# Reshaping a minibinder against an eL8-family protein

We started from a helical minibinder of 73 residues, which sat with its first two helices and nearby loops against an eL8/eL30/eS12/Gadd45 domain-containing ribosomal protein from Synergistota.

The target: MPLNELAQSTRCAGANSVLRKIARGEAVKIFLAADTDAKLKDKINLAARESNIPVEIAEDSQQLGRACAVPRKTAVAAILKW

The starting design: SPNYPAANPEVTRMIENMADDAVSDALEESAKSGAGLTDDQIVAKVVKEGSEDYPGYDNLIEVVAKRKLAAKR

A model of the two together, with the target as the first chain:
Amino acid sequence: MPLNELAQSTRCAGANSVLRKIARGEAVKIFLAADTDAKLKDKINLAARESNIPVEIAEDSQQLGRACAVPRKTAVAAILKW
Amino acid sequence: SPNYPAANPEVTRMIENMADDAVSDALEESAKSGAGLTDDQIVAKVVKEGSEDYPGYDNLIEVVAKRKLAAKR
Repeated sequence: MPLNELAQSTRCAGANSVLRKIARGEAVKIFLAADTDAKLKDKINLAARESNIPVEIAEDSQQLGRACAVPRKTAVAAILKW
Repeated sequence: SPNYPAANPEVTRMIENMADDAVSDALEESAKSGAGLTDDQIVAKVVKEGSEDYPGYDNLIEVVAKRKLAAKR
């Protein structure tokens, strides 16, 4: 199953939550949907790069939402240290 | 209806974690900057930001934010 690592981990979903976890040093890996708005992609990539956190591109926001068990499309998610 | 506060335990867990962090951040910012946010302003900020991450959960986010804020006072 695509995104098994994300689905089997403690995680958060959504841009505000992911950016907060990056800033707090609690994000281990970022998943960014390929169909995400360009401004948001740039913001996430910059934040992740500044914190040396790897980013994996997910094919689309629908797949990412399913991996997070969220009933909606999800543009960005993170695996947390917990 | 867009407000389903108890429909999904995974979403509930993620919202509780998000609200805990967001309330803590707002309290810290209020104390350091001298901004002086009221409890209502903190809750409103958390609901606005959290609803961007979890659309349709405004009521659950509000309930959780109020609870987290009360616990941290």

Along binder helix 1, E10 paired with target R11, V11 and M14 made nonpolar contacts, and D21 and D25 faced a basic patch formed by target R20, K21 and R24. On helix 2, E49, E52 and D53 gathered around target N16, and the following loop reached target A13 and R72. Every structure and every change in binding here was computed, and none was measured.

## N17D + A26Y

On binder helix 1, N17 hydrogen-bonded to target K21, while A26 had no lasting partner. The predicted affinity of the N17D + A26Y variant rose above that of the start, making it our working design.

D17 formed a salt bridge with target K21 and rested against target W82, whereas Y26 only grazed target R20. An added acid beside the basic patch is a plausible explanation, although neither substitution was tried alone.

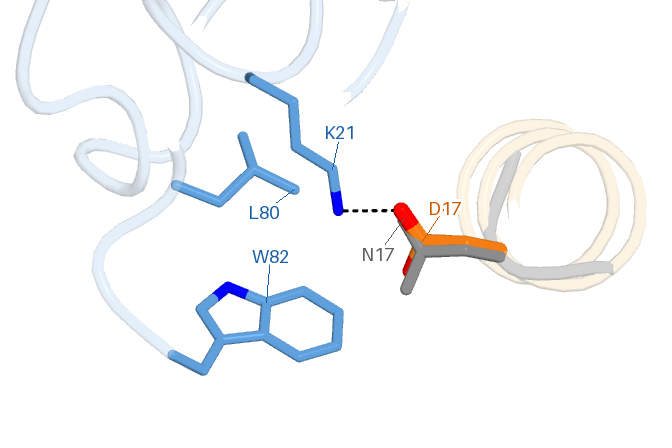
N17D, with the old side chain in gray, the new one in orange, and target K21, L80 and W82 in blue. These views use one predicted model apiece and draw its polar contacts as dashes; some don't hold up in repeat predictions, and the text doesn't count them.

## Y57I

Binder Y57, in the loop after helix 2, brushed target P71. With the binder modified through Y57I, its computed affinity held about steady, and the working design kept tyrosine.

I57 found no regular partner, suggesting that the ring's glancing contact had contributed little.

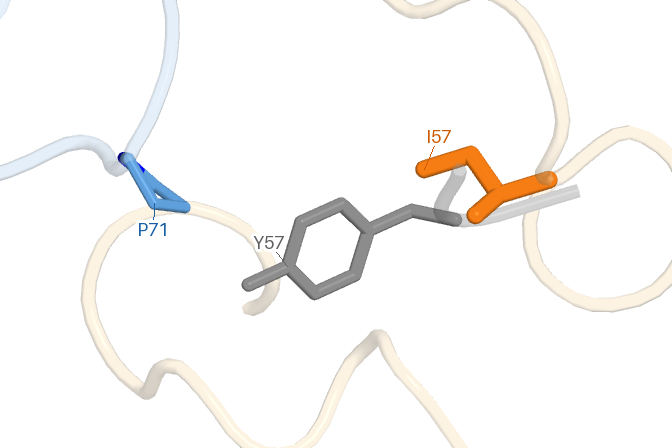
Y57I beside target P71.

## D17W + D25K + P55D

Binder D17 paired with target K21, D25 with target R20 and R24, and P55 lay against target R72. Once D17W + D25K + P55D was introduced, the modelled interaction weakened sharply, and the design was dropped.

The binder could not be placed reliably, leaving no new contacts to read. Removing acids and bringing a lysine to the basic patch probably spoiled the charge match, though any of the substitutions could have contributed.

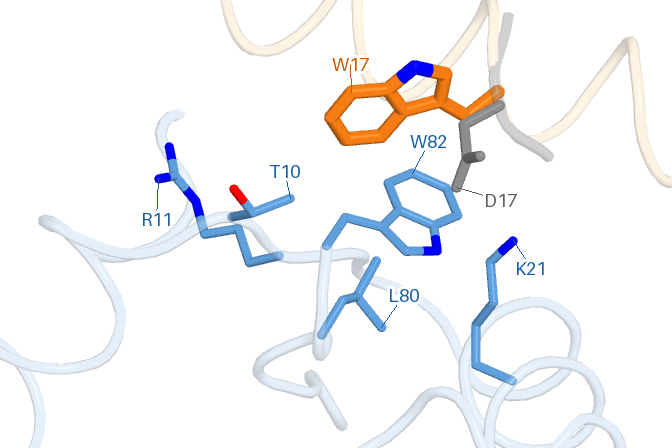
D17W among target T10, R11, K21, L80 and W82.

## Y4M + D53T

Binder Y4, in the opening loop, made no consistent contact. D53 hydrogen-bonded to the backbone of target A15, N16 and S17, and to the S17 side chain. Against the target, Y4M + D53T made for a far worse predicted binder, which was set aside.

No trustworthy pose emerged. Target A15 to S17 begin a helix, where exposed backbone NH groups welcome a carboxylate. Neutral, branched threonine likely could not supply that cap, although Y4M came with it.

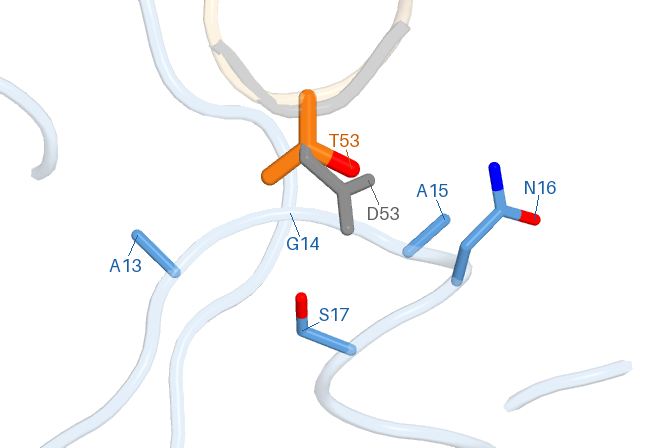
D53T laid onto the earlier design's pose, beside target A13 to S17.

## M14Q

M14, on binder helix 1, nestled among target R11, C12, C68 and V70. The M14Q variant's affinity was predicted to climb above the working design's, and the substitution was carried forward.

Q14 still leaned on target R11 and now hydrogen-bonded to the backbone of target C68. Binder Y54 and Y57 also settled against target V70 and P71, respectively. This seemingly greasy site apparently rewarded an amide able to satisfy a backbone group.

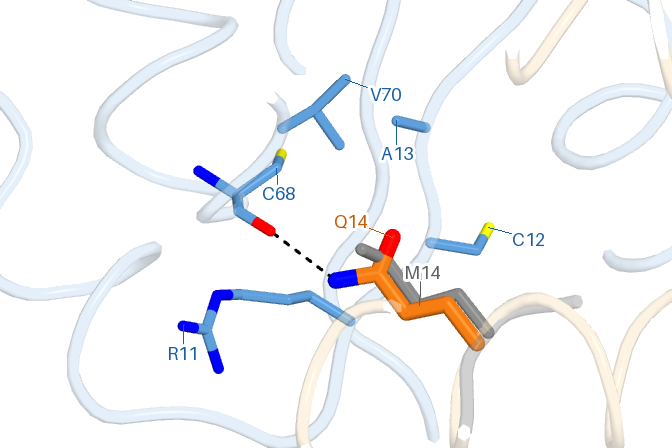
M14Q among target R11, C12, A13, C68 and V70.

## Q14M + D53T

Binder Q14 now held the backbone of target C68, while D53 capped the target helix. When the binder was modified through Q14M + D53T, its expected affinity fell steeply, so the working design stood.

The binding geometry was left uncertain. Q14M undid the previous gain, but a large loss in both designs containing threonine cast suspicion on D53T.

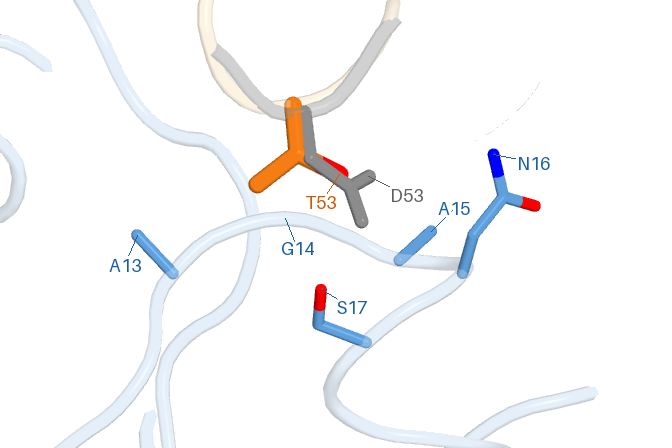
D53T superimposed on the earlier design's pose, with target A13 to S17.

## A7I + E49D + I61V

Binder A7, in the opening loop, and I61, on helix 3, had no stable target contacts. E49 paired with target R20 and bonded through its backbone to target N16. Once A7I + E49D + I61V went in, the predicted interaction strengthened, and this became the working design.

D49 kept those interactions and also pressed against target N16, while I7 and V61 stayed unengaged. Binder Y26 gained a hydrogen bond to target R20, and D53 to target N16. The shorter acid may have seated helix 2 more snugly, but the credit belongs to the set.

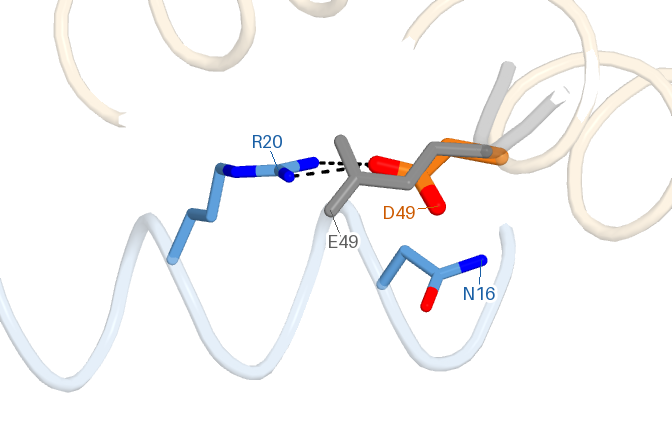
E49D with target N16 and R20.

## D53S

Binder D53 lay against target G14 and bonded along target A15 to S17. On its own, D53S made for a much poorer binder in the prediction, and aspartate stayed.

S53 bonded to the backbone of target A13 instead. The helix cap was gone, as was binder E52's bond to target N16. A small hydroxyl seemingly could not replace the carboxylate, consistent with the threonine designs.

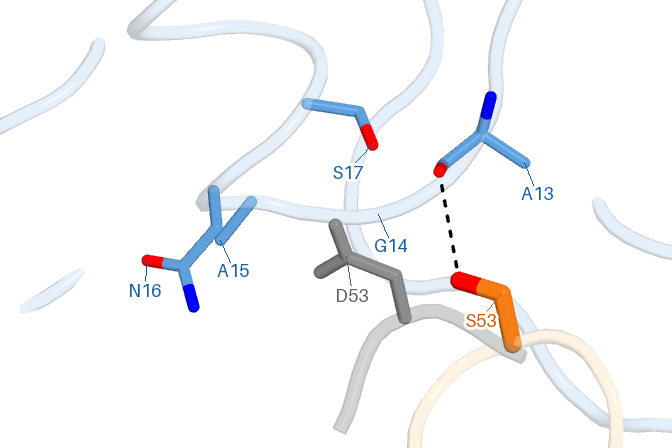
D53S near target A13 to S17.

## I7A + Q14M + D49E

Binder I7 had no steady partner, Q14 bonded to target C68, and D49 engaged target N16 and R20. The I7A + Q14M + D49E variant's computed affinity sank below the working design's, and these reversions were discarded.

M14 regained nonpolar contacts but lacked the backbone bond. E49 kept its partners, yet the bonds from binder Y26 to target R20 and from D53 to the target N16 side chain disappeared. Losing those polar contacts may explain the decline.

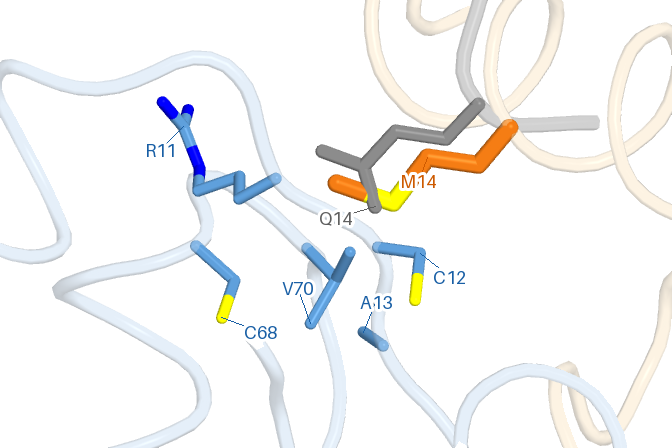
Q14M among target R11, C12, A13, C68 and V70.

## Y26W + D49Q + P55Y

Binder Y26 and D49 both held target R20, and P55 touched target R72. Modified through Y26W + D49Q + P55Y, the binder dropped far in predicted affinity, and nothing was kept.

W26 lost contact, Q49 offered target R20 a hydrogen bond in place of a salt bridge, and Y55 still met target R72. A looser hold on R20 was a likely cause, though the individual effects could not be separated.

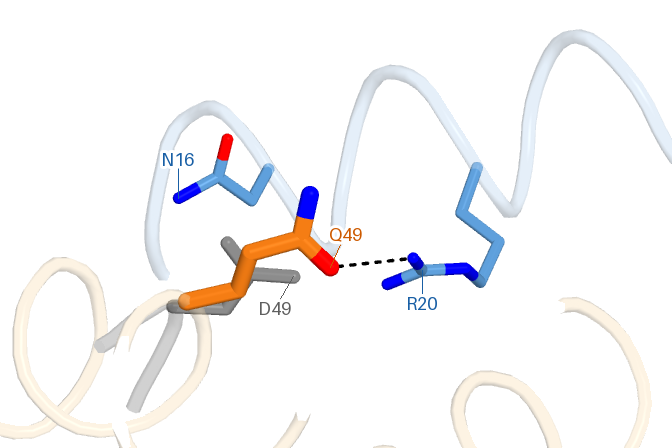
D49Q with target N16 and R20.

## D21W + E52T

Binder D21 bridged target K21 and R24, despite lying near the acidic target E26, and E52 hydrogen-bonded to target N16. Once D21W + E52T was introduced, the computed interaction weakened greatly, leaving the working design unchanged.

There was no dependable model of the complex. Tryptophan cannot form salt bridges, and threonine may have been too short to reach target N16, so either could have hurt.

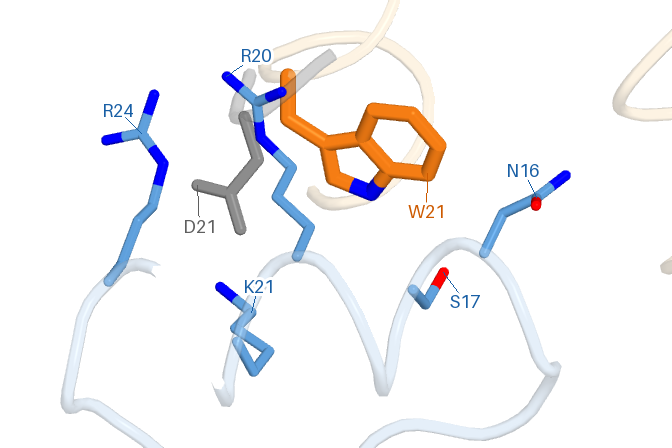
D21W with target N16, S17, R20, K21 and R24.

## Q14I + Y54W

Binder Q14 and Y54 each hydrogen-bonded to target backbone, at C68 and A13 respectively. Q14I + Y54W made for a worse binder by prediction, and was not retained.

I14 touched target A13, and W54 spread across target A13, V70 and R72. Both backbone bonds vanished, along with binder D53's bonds to target S17. The added nonpolar contact apparently did not repay those losses.

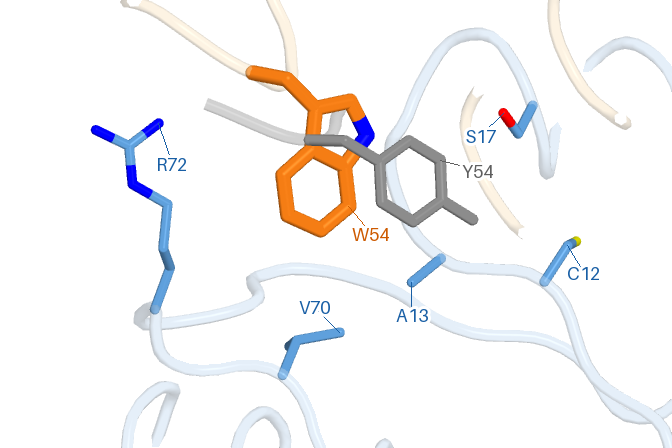
Y54W among target C12, A13, S17, V70 and R72.

## D25A + D53N

Binder D25 paired with target R20 and R24, while D53 capped the target helix. The D25A + D53N variant's modelled affinity fell far below the working design's, so both acids remained.

Its placement was too uncertain to interpret. Asparagine preserves aspartate's shape without its charge, hinting that the cap needed charge, but removing D25's salt bridges could also account for the result.

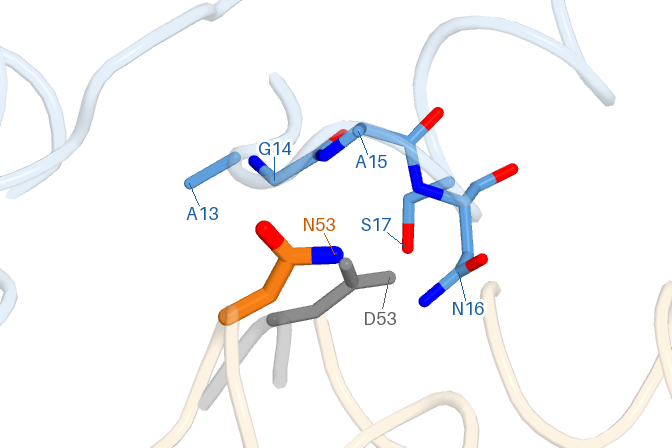
D53N laid onto the earlier design's pose, beside target A13 to S17.

## E52I

E52, on binder helix 2, hydrogen-bonded to target N16. With E52I as the only modification, predicted affinity fell heavily, and glutamate was retained.

I52 scarcely reached target N16, and binder D49 and D53 also lost hydrogen bonding to that residue. The glutamate probably supported a whole polar network, which would explain so large an effect.

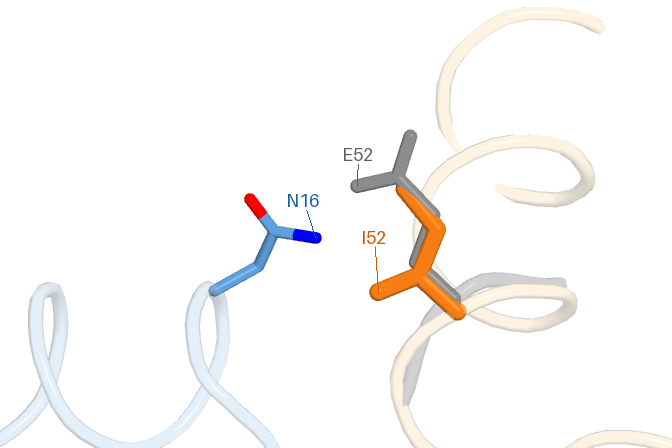
E52I beside target N16.

## N8A + R13E + Y54F

Binder N8, in the opening loop, skimmed target A69. R13, on helix 1, bonded to the backbone of target R11, and Y54 to that of target A13. Once N8A + R13E + Y54F was in place, the predicted interaction became far weaker, and the design was rejected.

No convincing arrangement was found. Phenylalanine lacks tyrosine's hydroxyl and glutamate lacks arginine's donors, so lost backbone bonds are one possible reason.

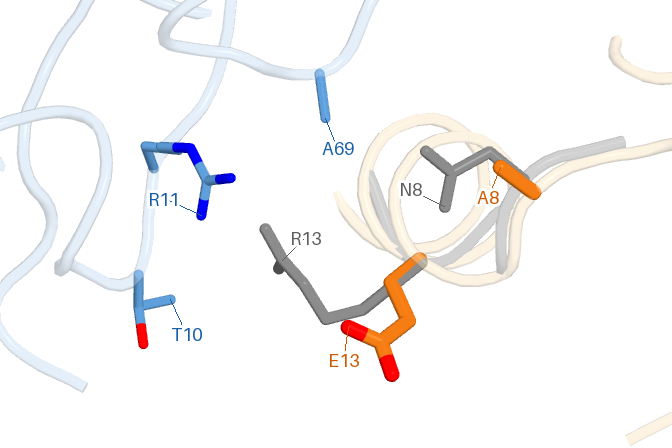
R13E and N8A laid onto the earlier design's pose, with target T10, R11 and A69.

## D53R + P55W

Binder D53 sat at the start of the target helix, and P55 against target R72. D53R + P55W was predicted to make a far worse binder, and the working design stood.

Again the pose was unresolved. A long, positive arginine would presumably suit that helix end poorly, although the tryptophan may have added to the damage.

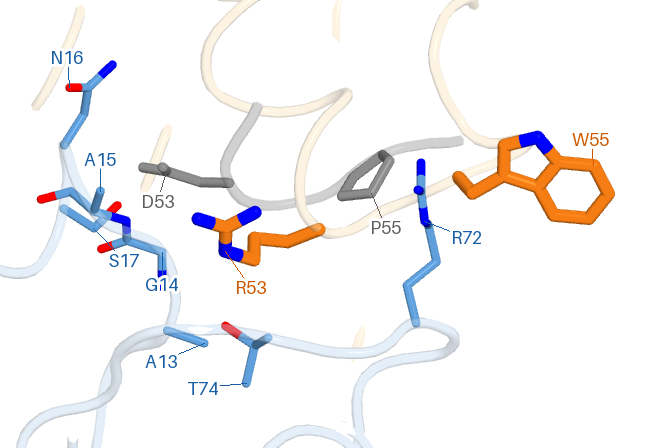
D53R and P55W with target A13 to S17, R72 and T74.

## The best design and what this target wants

The best design carried A7I + M14Q + N17D + A26Y + E49D + I61V. It was predicted to bind far better than the start, with a confidently modelled interface.

Its sequence: SPNYPAINPEVTRQIEDMADDAVSDYLEESAKSGAGLTDDQIVAKVVKDGSEDYPGYDNLVEVVAKRKLAAKR

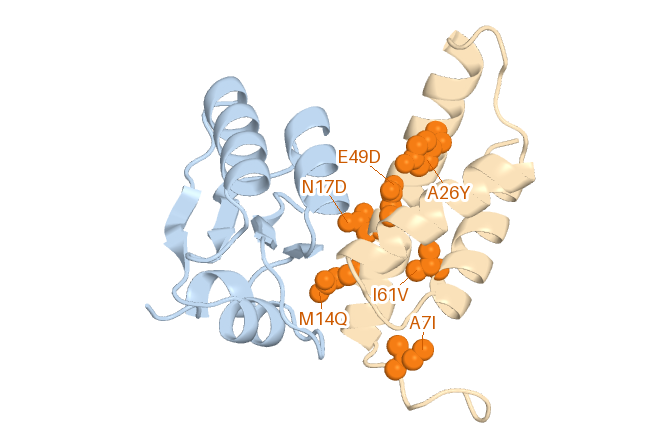
The final complex, with the target pale blue, the binder pale orange, and side chains that differ from the start as orange spheres.

The predictions favored aspartate at binder position 53, capping the target helix, and glutamate at 52, holding target N16. A lone substitution at either was very costly. They also favored acids at binder positions 17, 21, 25 and 49, facing target R20, K21 and R24, though that evidence came from combined substitutions.

Elsewhere they preferred side chains that bond to target backbone: glutamine at binder position 14 and, less certainly, tyrosine at 54 and arginine at 13. Position 57 tolerated isoleucine. The changes to avoid, by these predictions, were neutralizing or reversing the interface acids and trading well-placed hydrogen bonds for hydrophobic bulk.